# Reading a nanobody interface with an Imm33 domain protein

The target is an immunity protein Imm33 domain-containing protein from Actinomycetes, or possibly one domain of it.

Target sequence: MITFINNAGAAIVSRKIVERTGNIKWMIRDVPLAPQDSGWRVLSDRDTAEYLDDPKNMTVVDFNELCNLEPACIGIYDLPIGSDIQLVVEPDRRRRWFDNKTEKEISFR

Starting binder, a 115-residue nanobody: QLQLVESGGGLVQAGGSMRLSCAASRNGIIISMGWHRQAPGKQRELVAKIFIRITEYADSVKGRFTISRDNTKNTVYLQMNSLKVEDTAVYYCAARYIGAGSSYWGQGTQVTVSS

In silico complex, binder last:
């Protein structure tokens, strides 16, 4: 596993993301459940209420696995507990993060 | 059209039990539901939350309170047992919808525990 972030910890992720049947779309940073938990919860653009209701459809991965699948995750890792964001992939494949609370794009340099 | 409706509050003697209900009517995928409470002069605090199937409880209620969810009705419940006077507060239901950015809140229901 390539390490993009030292000691990043684990995220709870929709299985569609790891199976590549859905793309990273929704990210929420919650209070960690354990020392190894980053607090990140990551849902796909293909998730439904029925799919998410089944616990077998959520899995735990090192956050660095998310960064390998989608490098845009590197830049938002340090956002605070309580963050609620979405990824927008433009037709030209540019990645933009939006804060769902403010409805504004999250700026990076 | 709105949103979260709490029910089940009221007056109860210490050591008693009470069940709160909260029904969500807004369209969308609900990723977590929970209960917060606010006693007079204090800040609102988390009591219990359920994210998908993962539950979290405040230390002060652990073992006494149980959160559960009926996904067919978009309803969350809080079973409160062994109630104490310090549990007296307004209890607020909260739901987090995918992409909403913040929680939606109910209007609150008063729980009063008498000694």
């Amino acid at each position: 596993m390539i390490t993009f972030i030292n000691n990043a910890g684990a995220a709870i992720v929709s299985r569609k993301i790891v199976e590549r049947t859905g793309n990273i779309k929704w990210m929420i940073r919650d209070v960690p459940l354990a020392p190894q938990d980053s607090g990140w919860r990551v849902l796909s653009d293909r998730d439904t209420a029925e799919y998410l209701d089944d616990p077998k459809n959520m899995t735990v991965v090192d956050f660095n696995e998310l960064c390998n699948l989608e490098p845009a995750c590197i830049g938002i890792y340090d956002l605070p507990i309580g963050s609620d964001i979405q990824l927008v992939v433009e037709p030209d494949r540019r990645r933009r993060w939006f804060d769902n609370k403010t409805e504004k794009e999250i700026s990076f340099r | 059209q709105l949103q979260l409706v709490e029910s089940g509050g009221g007056l109860v003697q210490a050591g008693g039990s009470m069940r709160l209900s909260c029904a969500a009517s807004r369209n969308g995928i609900i990723i977590s539901m929970g209960w917060h409470r606010q006693a007079p002069g204090k800040q609102r605090e988390l009591v219990a939350k359920i994210f998908i199937r993962i539950t979290e409880y405040a230390d002060s209620v652990k073992g006494r309170f149980t959160i559960s969810r009926d996904n067919t009705k978009n309803t969350v419940y809080l079973q409160m047992n062994s109630l104490k006077v310090e549990d007296t507060a307004v209890y607020y239901c909260a739901a987090r919808y995918i992409g909403a950015g913040s929680s939606y809140w109910g209007q609150g229901t008063q729980v009063t525990v008498s000694s």

The site spans target strands bearing I12, W26, I28, R41, L43 and D84, a helical patch with A49, L52 and D53, and nearby loops. All three nanobody binding loops, CDR1 to CDR3, reach it. Numbering is sequential along each chain rather than by an antibody scheme, and residues belong to the binder unless marked as the target's.

Every structure and binding effect here is computed, not measured. Each design is compared with the reference, the best design so far, which is initially the starting nanobody.

## Contacts across the binding loops

Problem: Does R53W+I98D weaken binding?

Solution: Yes, it is predicted to. In the reference, R53 forms a salt bridge with target D53, and I98 rests against target W26 and L43. The design gives up both a charge pair and a hydrophobic side chain, but it cannot be placed reliably, and either edit could be responsible.

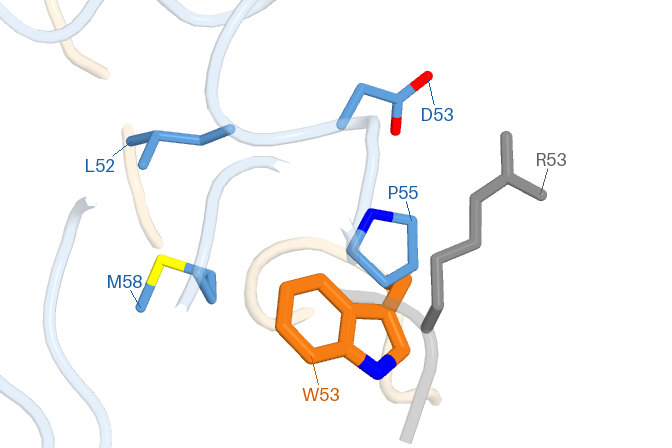
R53W near target L52, D53, P55 and M58, with the old side chain gray, the new one orange and target residues blue. Here and below, any dashes link polar atoms that lie close in one sampled model; the text counts only contacts that most of the models share.

Problem: What does F51E+I54M do to affinity?

Solution: It lowers predicted affinity. F51 lies against target R41 and I54 against target I12. Glutamate could in principle pair with arginine, but no dependable binding geometry emerges, and the two edits cannot be separated.

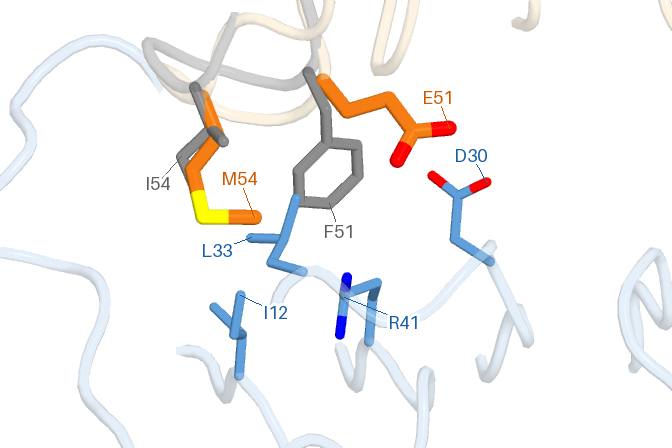
F51E+I54M overlaid on the reference pose, with target I12, D30, L33 and R41.

Problem: Which way, if any, does I54N move binding?

Solution: Downward: modelled binding deteriorates. The asparagine's position is uncertain, but a polar amide is probably a poor substitute for isoleucine against the hydrocarbon side chain of target I12.

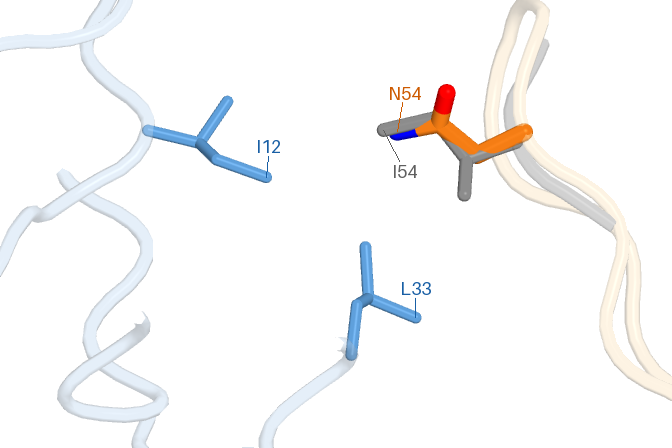
I54N overlaid on the reference pose, beside target I12 and L33.

Problem: How would you characterise the effect of I29W+G99Y?

Solution: Unfavourable: binding is expected to suffer. I29 sits against target T48 and A49, while G99 grazes target W26, D84 and N100. Large rings may crowd these spots, although the design has no trustworthy placement to confirm this.

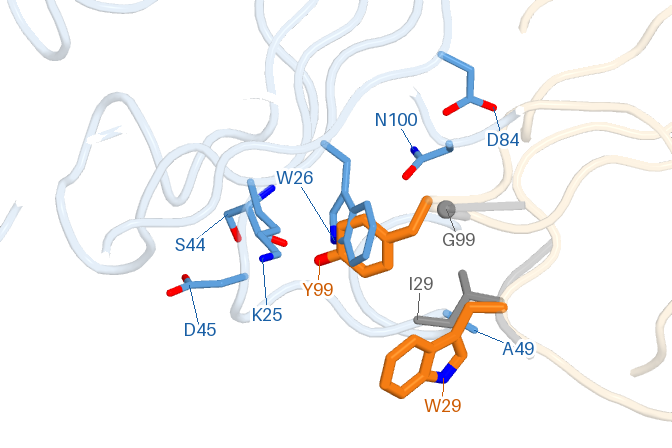
I29W+G99Y overlaid on the reference pose, with target residues including W26, A49, D84 and N100.

Problem: Does R96S weaken binding?

Solution: Yes, according to the prediction. R96 leans on target I28, a reminder that arginine offers a long carbon chain as well as a charge. The new geometry is unresolved, but serine is probably too short to reach the target.

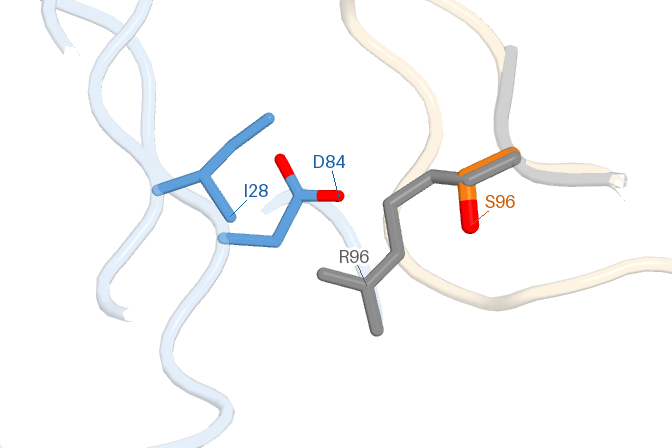
R96S overlaid on the reference pose, near target I28 and D84.

Problem: What does I98D alone do to affinity?

Solution: It lowers computed affinity, even without R53W. No reliable complex emerges, but the old contacts suggest a reason: target W26 and L43 form a greasy surface that would offer aspartate little in return for shedding its water.

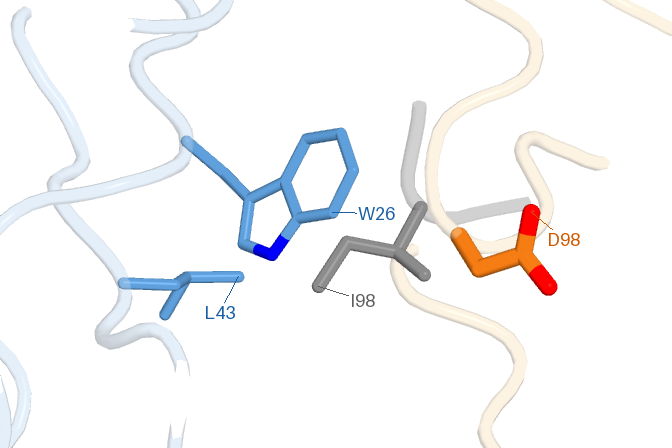
I98D overlaid on the reference pose, against target W26 and L43.

Problem: In which direction, if any, does A100R shift binding?

Solution: Downward, in the model. A100 only brushes target D84 and N100, and the arginine cannot be located with confidence. The contacts do not explain this loss.

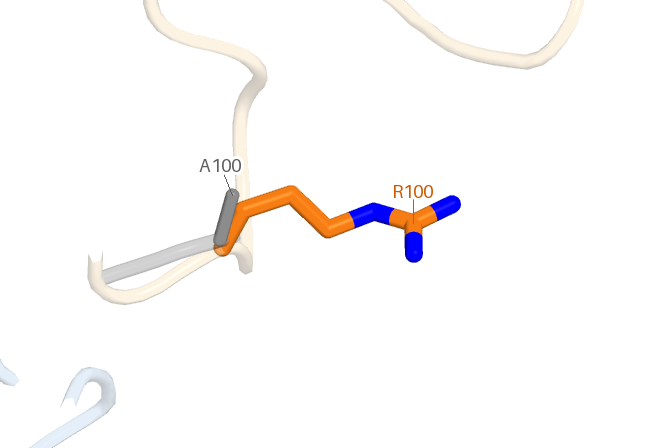
A100R overlaid on the reference pose, with no target residue close enough to draw.

Problem: What is the effect of I52Y+G99Y?

Solution: Unfavourable: predicted binding suffers. I52 nestles against target L52, and G99 lies at the fringe of the site. Either tyrosine might be too bulky, or CDR3 might need glycine's flexibility, but the design's placement is too uncertain to tell.

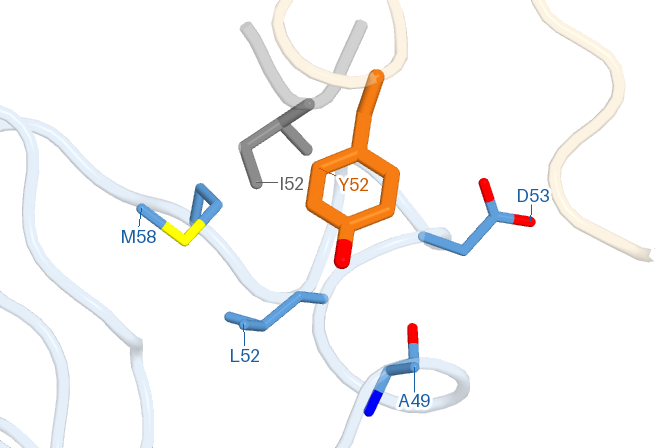
I52Y overlaid on the reference pose, with target A49, L52, D53 and M58.

Problem: Does F51D+I54L weaken binding?

Solution: Yes, the computation says so. Leucine keeps the hydrophobic character facing target I12, whereas aspartate removes the ring that meets target R41. F51D is the more drastic edit, but with both changed and no settled geometry, leucine's different shape may matter too.

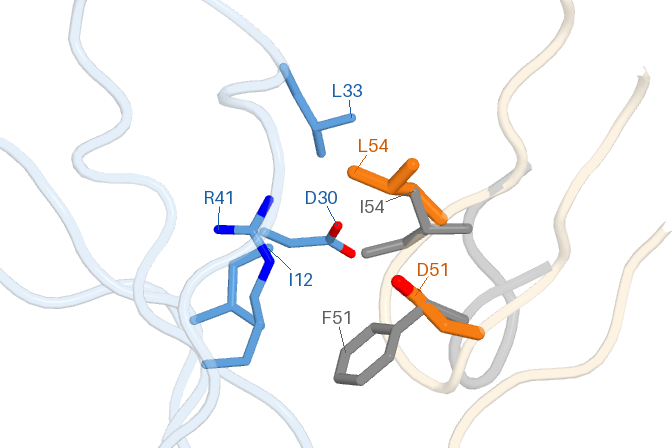
F51D+I54L overlaid on the reference pose, with target I12, D30, L33 and R41.

Problem: What does F51D+I98N do to affinity?

Solution: It lowers expected affinity. The nonpolar side chains that cover target R41, W26 and L43 become small and polar. Lost packing is a plausible cause, though the new contacts are uncertain. The starting nanobody remains the reference.

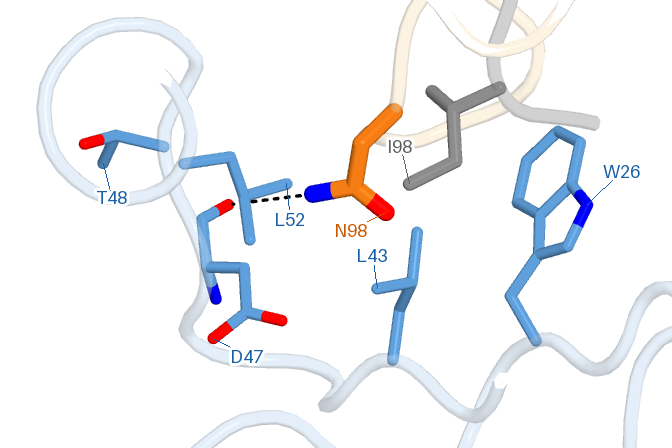
I98N with target W26, L43, D47, T48 and L52.

## The margins of the site

Problem: Which way, if any, does S32I move binding?

Solution: Upward: predicted binding improves, and S32I joins the reference. Serine has no steady contact here in CDR1, while isoleucine lightly touches target I28 and D30. Elsewhere, R96 trades its contact with target I28 for a salt bridge to target D84, and E56 comes near the like-charged target D30. The benefit may therefore be partly indirect, with the new bridge outweighing that repulsion.

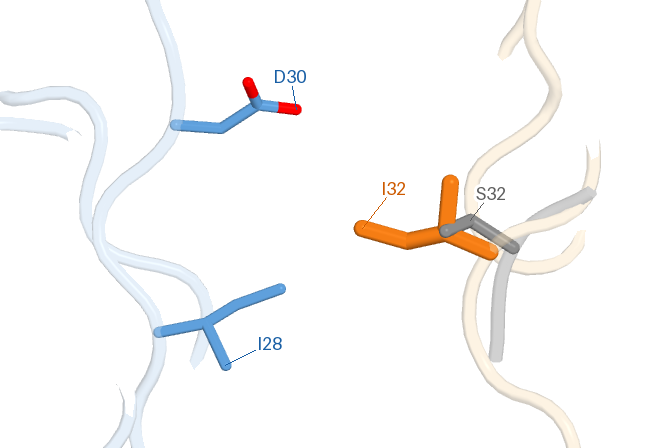
S32I beside target I28 and D30.

Problem: How would you characterise the effect of R53G+A100K?

Solution: Favourable: modelled binding improves, and both edits carry forward. Position 53 loses its salt bridge to target D53 and now just grazes target P55, while K100 brushes target N100 much as alanine does. Meanwhile I52 gains contact with target M58. Glycine may let CDR2 settle differently, but neither edit can be credited alone.

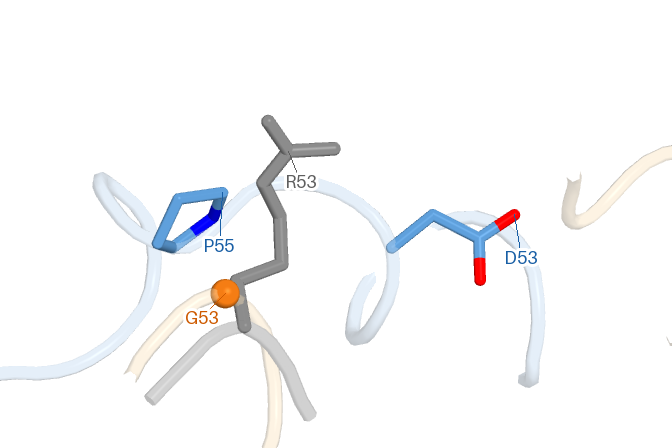
R53G near target D53 and P55.

## The strand surface and neighbouring helix

Problem: Does I98S+G99V weaken binding?

Solution: Yes, and the predicted loss is large. Serine removes most of the side chain that meets target W26 and L43, while valine puts a branched residue where glycine skims target W26 and N100. Either could unseat CDR3, and no convincing bound arrangement remains.

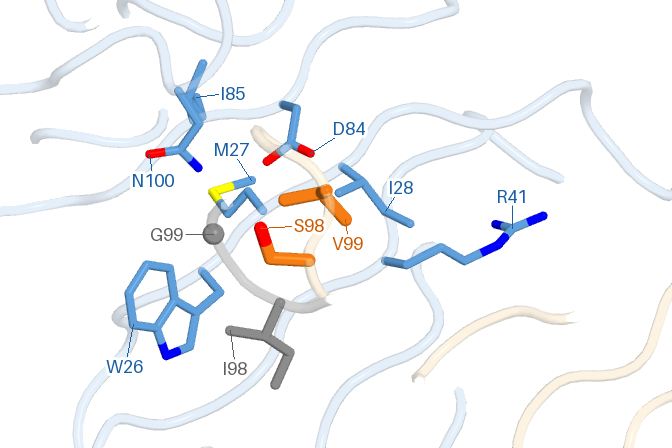
I98S+G99V overlaid on the reference pose, with target residues including W26, I28, D84 and N100.

Problem: What does I52V do to affinity?

Solution: Nothing meaningful; computed affinity holds steady. Valine reaches target L52 and M58 just as isoleucine does, so this hydrophobic contact seems to tolerate one fewer carbon. The reference keeps I52.

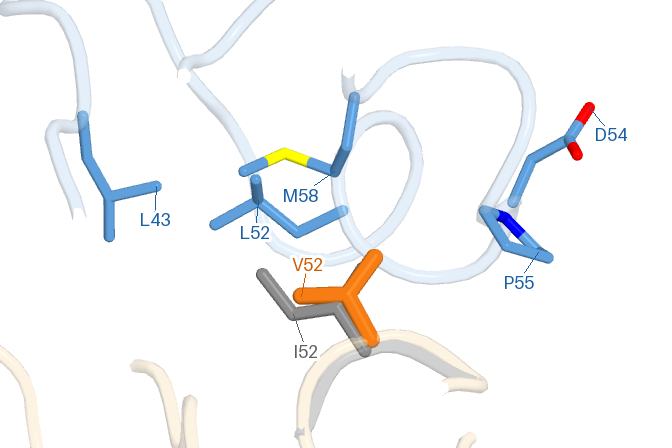
I52V with target residues including L43, L52 and M58.

Problem: In which direction, if any, does I31K+I98W shift binding?

Solution: Sharply downward, by prediction. I31 and I98 together cover target W26, I28 and L43. Lysine brings charge to this nonpolar patch and tryptophan brings bulk. Both are plausible liabilities, and there is no reliable structure to distinguish them.

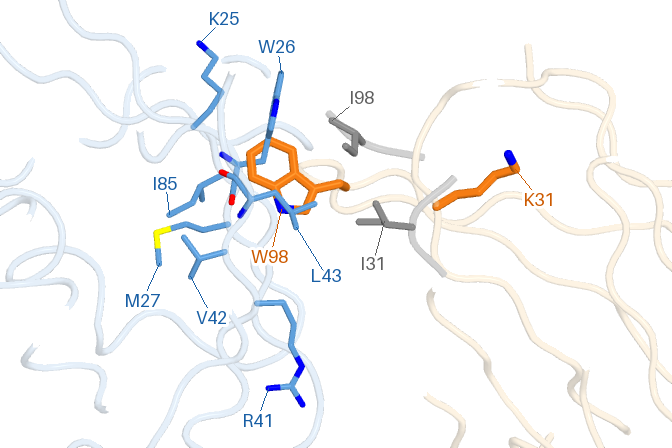
I31K+I98W overlaid on the reference pose, with target residues including W26, R41 and L43.

Problem: What is the effect of I31L+G99N?

Solution: Strongly unfavourable: expected binding suffers badly. Leucine branches differently from isoleucine and may fit target I28 and L43 less well, or asparagine may disturb a loop shape that glycine allows. The design cannot be positioned securely, so the cause stays open.

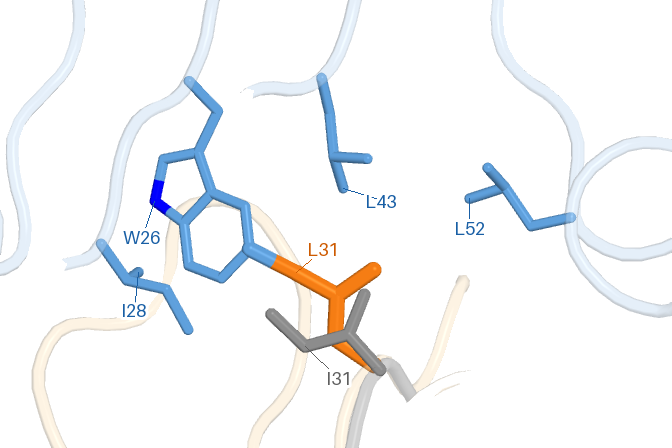
I31L among target W26, I28, L43 and L52.

Problem: Does R96G weaken binding?

Solution: Yes, by a large margin in the model. In this reference R96 pairs with target D84, and glycine has no side chain to maintain that salt bridge. The new geometry is unclear, but as with R96S, losing arginine's reach appears costly.

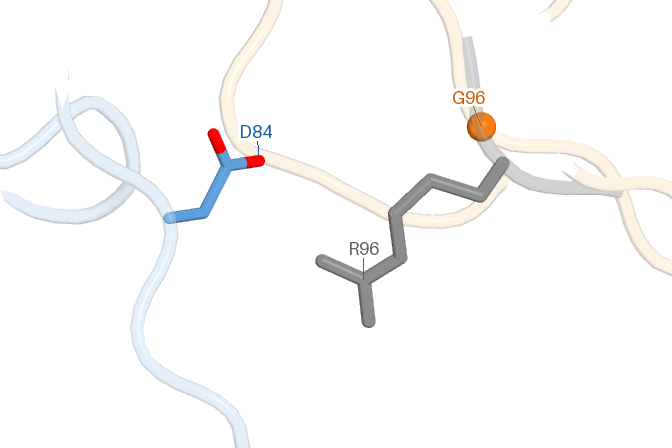
R96G beside target D84.

## The target loop from D30 to L33

Problem: What does E56R do to affinity?

Solution: Nothing meaningful; predicted affinity stays about level. E56 only grazes target L33, whereas arginine lies against target V31 and hydrogen-bonds to its backbone. These added contacts bring no clear gain, and the reference keeps E56.

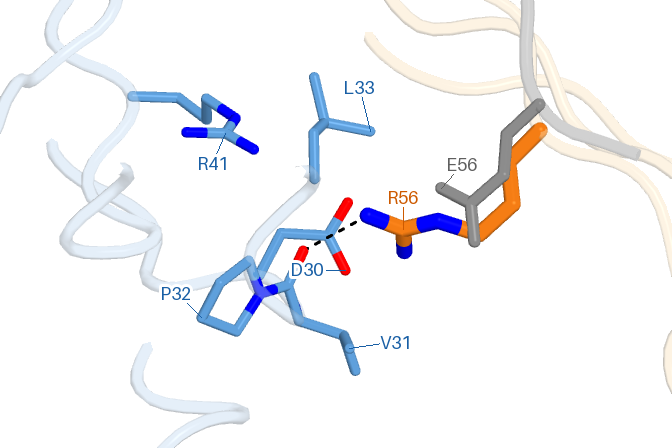
E56R with target D30, V31, P32, L33 and R41.

Problem: Which way, if any, does E56R+Y97L move binding?

Solution: Upward: computed binding improves, and both edits are kept. R56 again meets target V31, while position 97 has no steady target contact before or after. F51 gains contact with target I28 and D30, I52 leaves target L52, and G101 switches its backbone hydrogen bond from target D84 to the backbone of target N100. Since E56R alone is neutral, Y97L seems to matter, by itself or together with R56, perhaps by changing how the loops sit.

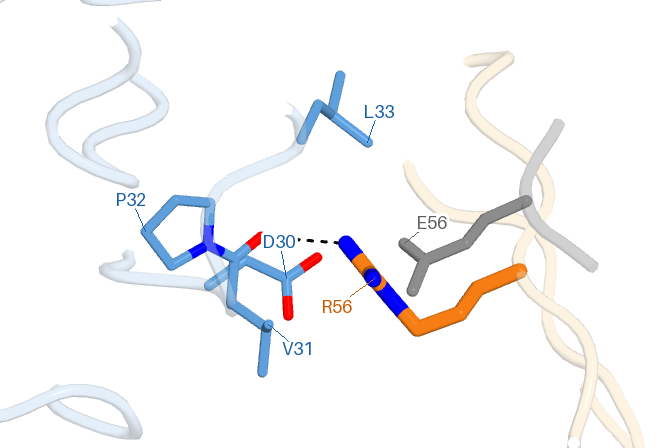
E56R beside target D30, V31, P32 and L33.

## The whole interface

The best design carries S32I+R53G+E56R+Y97L+A100K. It is predicted to bind far better than the start, with a confidently modelled interface.

Final sequence: QLQLVESGGGLVQAGGSMRLSCAASRNGIIIIMGWHRQAPGKQRELVAKIFIGITRYADSVKGRFTISRDNTKNTVYLQMNSLKVEDTAVYYCAARLIGKGSSYWGQGTQVTVSS

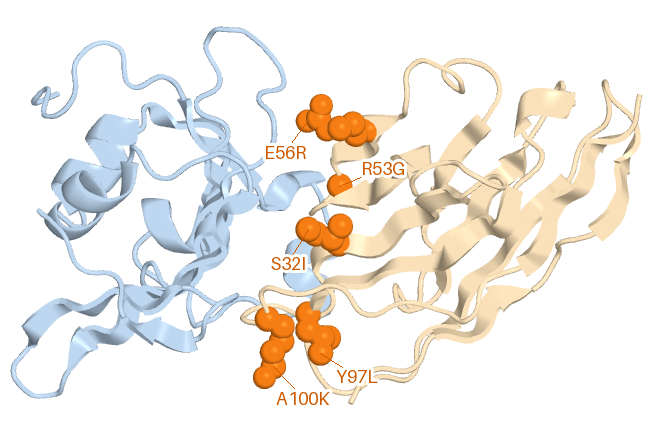
The final complex, with the target pale blue, the binder pale orange and side chains that differ from the start as orange spheres.

The predictions favour a largely hydrophobic binding face. In the final model I31 meets target I28, I98 meets target W26, I54 meets target I12 and L33, and I29 meets target T48 and A49. The ring of F51 spans target I28, D30 and R41. I52 ends up against target R41 and L43, and valine serves about equally in an earlier reference.

Around this face, K49 forms a salt bridge with target D30, though no edit tests it, R96 pairs with target D84, and G101 bonds to the backbone of target N100. The predictions also favour isoleucine at 32, G53 together with K100, and R56 together with L97. These gains involve positions with little direct contact and coincide with shifts elsewhere.

The clearest things to avoid are asparagine at 54, aspartate at 98, a short side chain at 96 and, on its own, arginine at 100. Every design replacing I29, I31, F51 or G99 also has weaker predicted binding, though always alongside another edit. The cautious choice is to keep those isoleucines, the aromatic ring and the glycine, and explore the margins.